# A minibinder against YaaA, mutation by mutation

The starting design is a 90-residue minibinder that rests its third and fourth helices on strands and loops of the S4 domain-containing protein YaaA, from the Terrabacteria group. All structures and outcomes here are computed rather than measured.

Target sequence: MKEIKINTEFITLGQFLKYINLIGSGAQAKEFLIENMVTVNAERESRRGRKLYPGYQVKIQDQEYLIGSDL

Starting design: SRLARELARAMARIYERRFRGVNPLVIRVARRAARRLAGQNARTEADLSSMASQFYSAIVREAGRSMSPRQRYIRYKAYKEIERVIRRMQ

Co-folded model of the target and the binder:
Amino acid sequence: MKEIKINTEFITLGQFLKYINLIGSGAQAKEFLIENMVTVNAERESRRGRKLYPGYQVKIQDQEYLIGSDL
Amino acid sequence: SRLARELARAMARIYERRFRGVNPLVIRVARRAARRLAGQNARTEADLSSMASQFYSAIVREAGRSMSPRQRYIRYKAYKEIERVIRRMQ
């Protein structure tokens, strides 16, 4: 499981996808979430506006990510 | 393996301490997950880290719906403590 640390209270799922370089812009997030199986805390998520807080687990394309905190 | 049993025991103890009086379901799930993982053949730091990830995923899957935002943060702190345990087992 790969930890991705954020320095804010949260980031959105769309921001996360851009941050880890799976999409080039926020505009691509909706299509990506339609075409790919993404879960947040083991539940299917397709909303690019979903807030991700420290301790959240995101699974994308068989890779698990842990949202961590720099704070 | 001996390392797997040692880590499984530590993970269960960490969750017992951090969730005492907070969420008894999480403690039950943590004990159950630890028992399942204790049988693994863990030899390296990578094996132990994988085991910790499997434990975390089990907690999320089996108890996550019962957890408040504060408890999800406690879960994160527990994961960081487990990482420190793994480093000490080197």

On binder helix 3, Y56 lies against target M1, Q57 and L66, S57 hydrogen-bonds to target Q57 and E64, and R65 forms a salt bridge with target E43. On helix 4, R72 meets target Y56, R75 hydrogen-bonds to the backbone of target G55, Y76 spans target residues including E3 and S69, and Y79 covers target M1 and L66.

Each step mutates the current lead, the best binder so far.

## Step 1: Y56L/R72L/E83R

Were the binder to take on Y56L/R72L/E83R, the predicted result would be better binding. Binder L56 keeps target M1 and L66 but gives up Q57 and a hydrogen bond to the G55 backbone. Binder L72 still rests on target Y56, without arginine's hydrogen bond. E83R, on helix 4, removes a negative charge near target E3, which may ease repulsion, although the arginine finds no steady partner. All three mutations are carried forward.

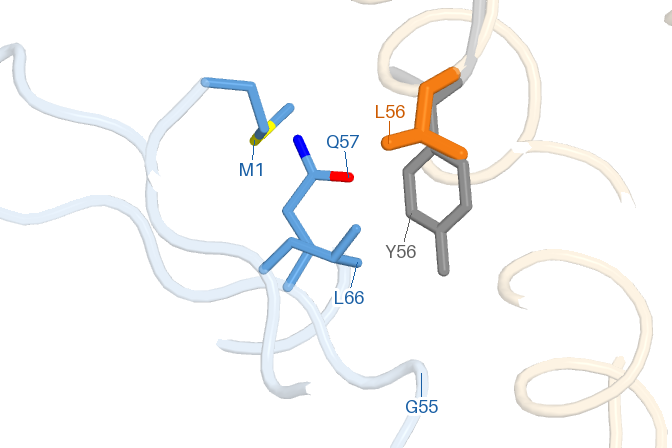
Y56L beside target M1, G55, Q57 and L66, with the old side chain gray, the new one orange and target residues blue. These views use one predicted model apiece and draw its polar contacts as dashes; the text counts only contacts that most of the models share.

## Step 2: L56Y

Predicted affinity with L56Y is compromised. The restored tyrosine regains target Q57 and the hydrogen bond to G55, yet leucine does better in this background and stays in the current lead. Accommodating the ring may cost more than its extra contacts return.

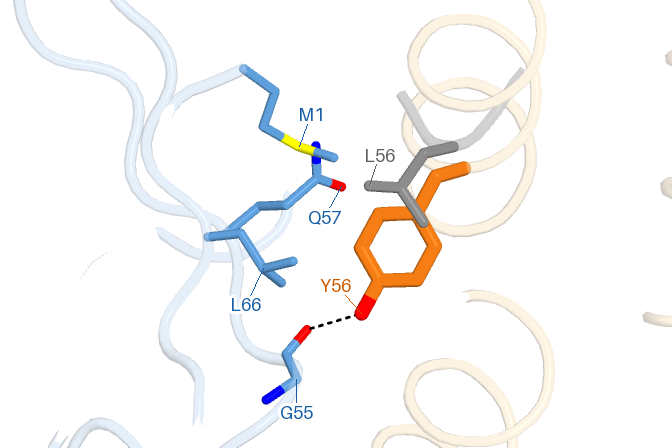
L56Y with target M1, G55, Q57 and L66.

## Step 3: L56I

When it comes to L56I, modelled binding gets far worse. Leucine sits against target M1 and L66, whereas the isoleucine variant cannot be placed reliably on the target. The two are equal in size, so branching next to the backbone may be a poor fit here.

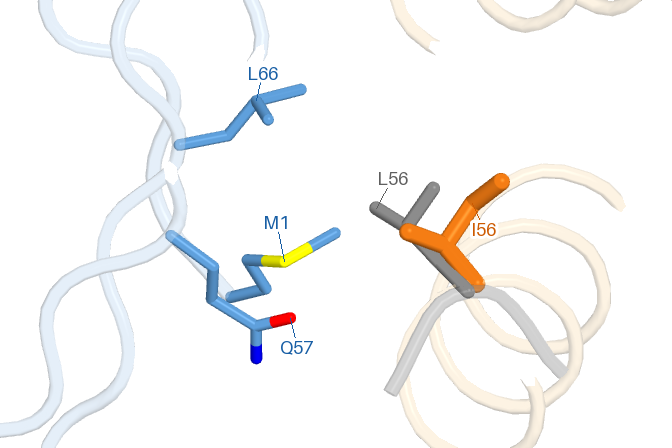
L56I near target M1, Q57 and L66.

## Step 4: S57Y/V60T/Y73L

Adopting S57Y/V60T/Y73L would bring a large predicted loss of binding. Binder Y57 trades serine's hydrogen bonds to target Q57 and E64 for packing against E64. Binder T60 keeps target N41 and adds a hydrogen bond to Q57, while binder L73 only grazes target P54. Binder R75 also loses its bond to target Q57, and binder K80 its salt bridge to target E3. A disturbed polar network may be responsible, but no single mutation can be blamed.

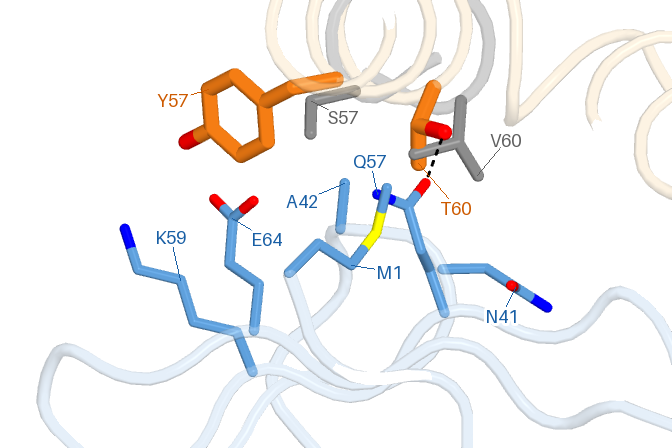
V60T and S57Y among target residues including N41, Q57 and E64.

## Step 5: Y79G

Expected affinity with Y79G is severely compromised. The tyrosine covers target L66, and without it no dependable bound arrangement emerges. Glycine removes that hydrophobic cover and may also loosen helix 4.

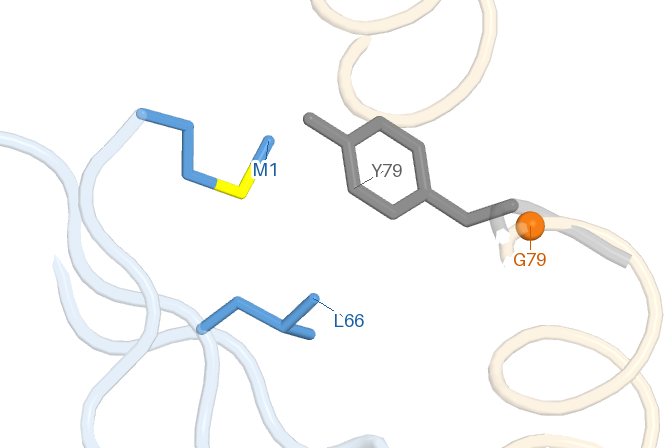
Y79G opposite target M1 and L66.

## Step 6: L72F

With L72F, predicted binding gets better. Leucine reaches only target Y56, while phenylalanine also lies against N41 and G55, suggesting that a broad, flat ring suits this patch. Elsewhere, binder R61 picks up target A42 and binder P69 picks up target Y53. Binder Y76 exchanges packing on target G55 and L66 for S69, and binder K80 loses its salt bridge. This variant becomes the current lead.

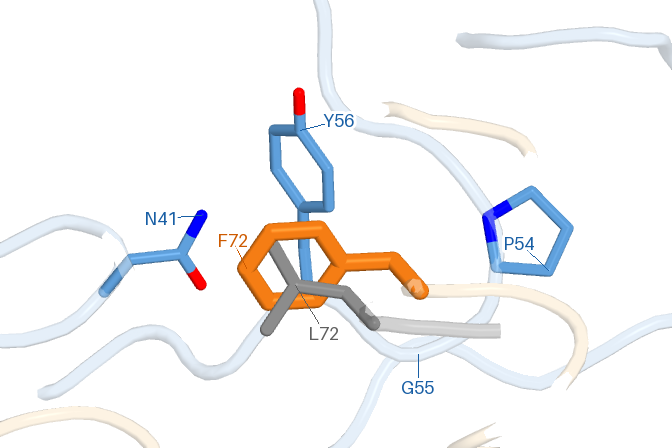
L72F with target N41, P54, G55 and Y56.

## Step 7: R61Q

Were the binder to take on R61Q, modelled binding would be essentially unchanged. Either side chain reaches from helix 3 to target A42, so this contact seems not to need a positive charge. The current lead keeps R61.

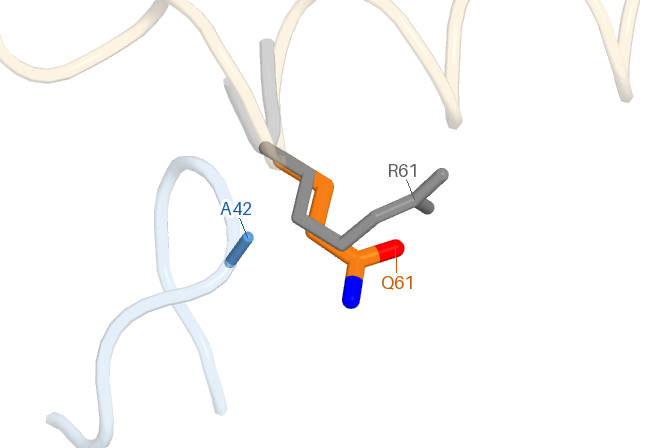
R61Q next to target A42.

## Step 8: S57A/F72Y/Y79F

Computed affinity for S57A/F72Y/Y79F is reduced. Both aromatic replacements keep their packing partners, but binder A57 cannot hydrogen-bond to target Q57. Binder L56 and R61 also lose target L66 and A42, though binder R83 gains a salt bridge with target E3. The missing hydrogen bond is a plausible cause, inseparable here from the ring changes.

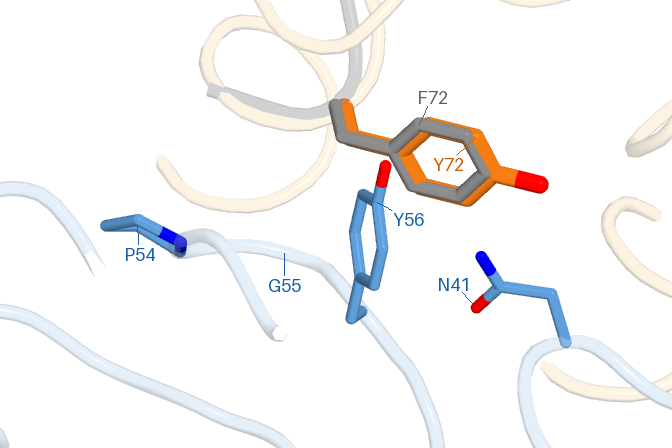
F72Y with target N41, P54, G55 and Y56.

## Step 9: R61Q/P69M/Y79E

As for R61Q/P69M/Y79E, predicted binding gets much worse. Binder M69 keeps proline's contact with target Y53, but binder Q61 and E79 hardly reach target A42 and L66. Since R61Q alone is neutral, suspicion falls on swapping a ring for a charge beside hydrophobic L66, although P69M may contribute.

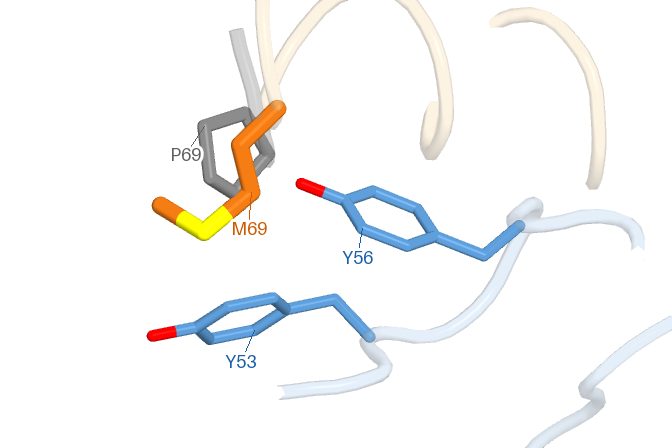
P69M beside target Y53 and Y56.

## Step 10: Y73L

Taking on Y73L would leave expected binding about the same. Tyrosine on helix 4 leans on target loop residue P54 and leucine merely brushes it, so that contact appears to matter little. The current lead keeps Y73.

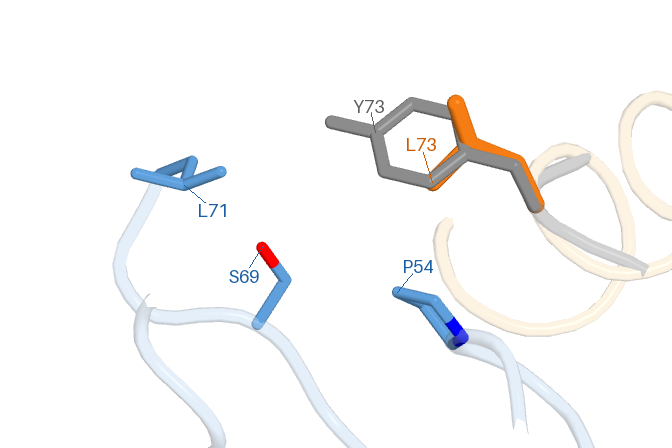
Y73L near target P54, S69 and L71.

## Step 11: V60Y/R65L/P69L

Predicted affinity for V60Y/R65L/P69L is sharply reduced. Binder Y60 adds a backbone hydrogen bond at target N41 and reaches A42, which binder R61 no longer touches. Binder L69 spreads from target Y53 to Y56, while binder L65 forfeits the salt bridge to target E43. The lost charge pair, or the bulk at position 60, may outweigh the new contacts.

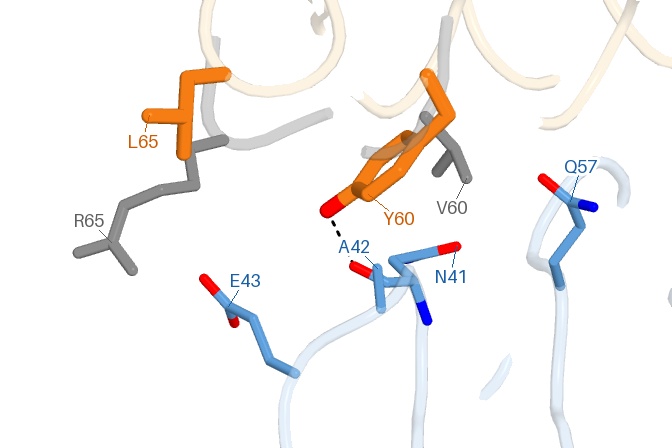
V60Y and R65L with target N41, A42, E43 and Q57.

## Step 12: S53L/Y73L/Y76R

When it comes to S53L/Y73L/Y76R, modelled binding gets far worse, and the binder's placement becomes uncertain. In the current lead, S53 touches target M1, and Y76 lies over target G68 while hydrogen-bonding to E3 and the S69 backbone. Y73L alone is tolerated, which points to the loss of Y76, added bulk at position 53, or both.

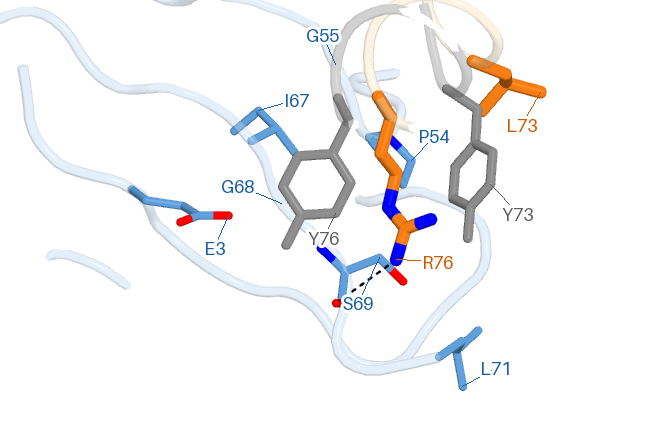
Y76R and Y73L among target residues including E3, P54, G68 and S69.

## Step 13: L56M/S57H/Y79F

Were the binder to adopt L56M/S57H/Y79F, the predicted result would be a loss of binding. Binder position 56 shifts from target L66 to M1. Binder H57 bonds to target E64 as well as Q57, and binder F79 touches target M1 as well as L66. These contacts do not readily explain the decline.

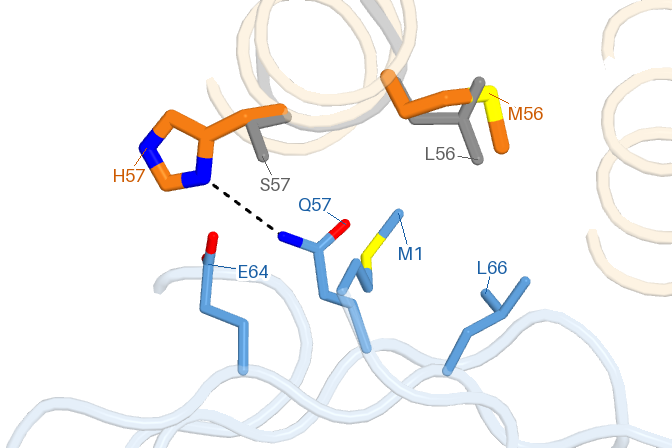
S57H and L56M with target M1, Q57, E64 and L66.

## Step 14: S53T/F72A/R75L

Computed affinity with S53T/F72A/R75L is heavily compromised. Binder T53 stays on target M1, but binder A72 no longer reaches target N41, and binder L75 cannot make arginine's hydrogen bonds to target G55 and Q57. Both losses fall around one short strand and may compound each other.

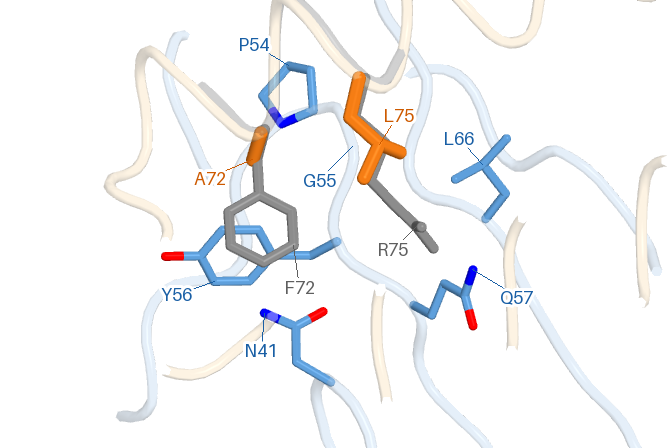
F72A and R75L among target residues including N41, G55, Y56 and Q57.

## Step 15: R61E/F72L/Y73L

With R61E/F72L/Y73L, expected binding gets much worse. F72L undoes the gain of step 6, leaving that position only target Y56, while binder L73 still meets target P54. Binder E61 puts a negative charge near target E64, a likely repulsion that glutamine would avoid.

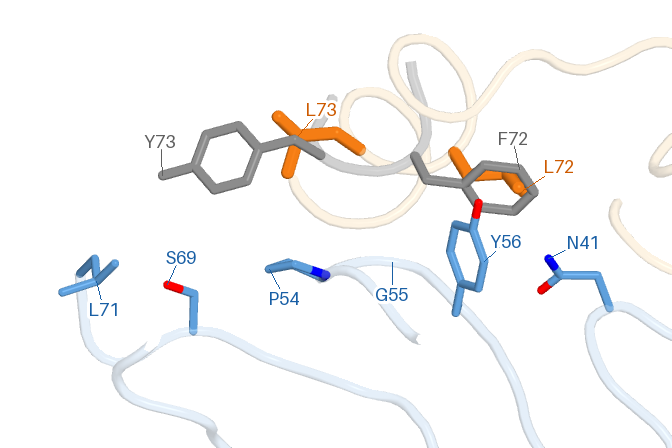
F72L and Y73L among target residues including N41, P54, G55 and Y56.

## Step 16: S57F/V60A/F72N

Adopting S57F/V60A/F72N would cause a large drop in predicted binding. Binder F57 presses on target Q57 and E64 without a hydrogen bond. Binder A60 retains target N41, but binder N72 loses it, keeping G55 and Y56. Losing a polar group at position 57 and a ring at position 72 could each contribute.

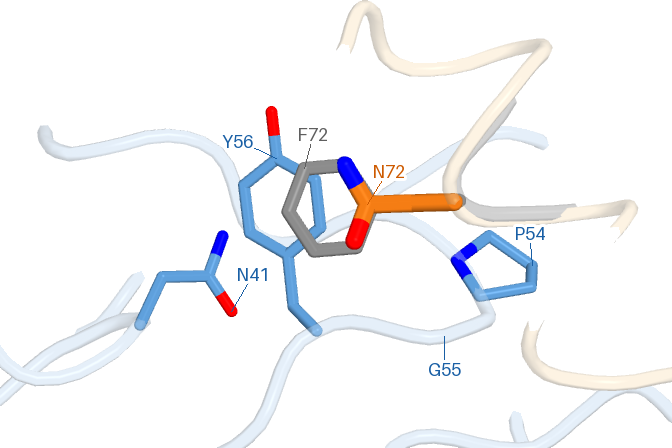
F72N with target N41, P54, G55 and Y56.

## The resulting design: Y56L/R72F/E83R

The best design overall comes from step 6 and is predicted to bind far better than the start, with a confidently modelled interface.

Final sequence: SRLARELARAMARIYERRFRGVNPLVIRVARRAARRLAGQNARTEADLSSMASQFLSAIVREAGRSMSPRQFYIRYKAYKEIRRVIRRMQ

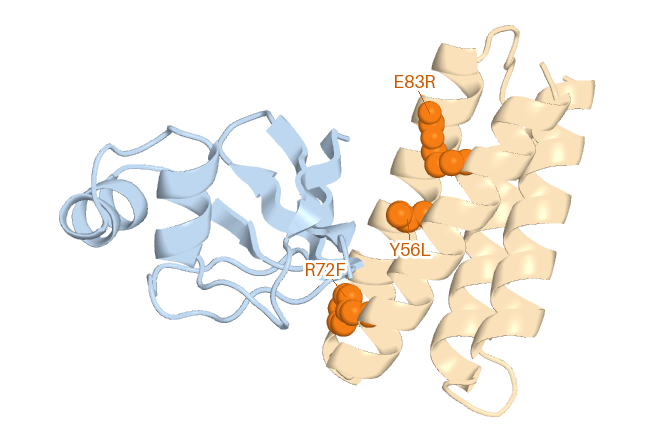
The final complex, with the target pale blue, the binder pale orange and the side chains changed by Y56L/R72F/E83R as orange spheres.

## What YaaA wants from a binder

The predictions favor hydrophobic cover for target L66 from binder L56 and Y79, and a phenylalanine at binder position 72 across target N41, G55 and Y56. Single mutations support these choices: leucine beats tyrosine and isoleucine at 56, tyrosine far outdoes glycine at 79, and phenylalanine beats leucine at 72.

Around that packing, the favored design keeps polar pairs from binder to target: S57 with Q57, R65 with E43, R75 with G55 and Q57, and Y76 with E3 and S69. The evidence for these is less direct, since each is changed only alongside other mutations. Binder position 61 tolerates glutamine and position 73 tolerates leucine.

Combined mutations also suggest avoiding acidic residues at binder positions 61, 79 and 83, and bulky rings at 57 and 60. Extra contacts alone do not ensure better predicted binding.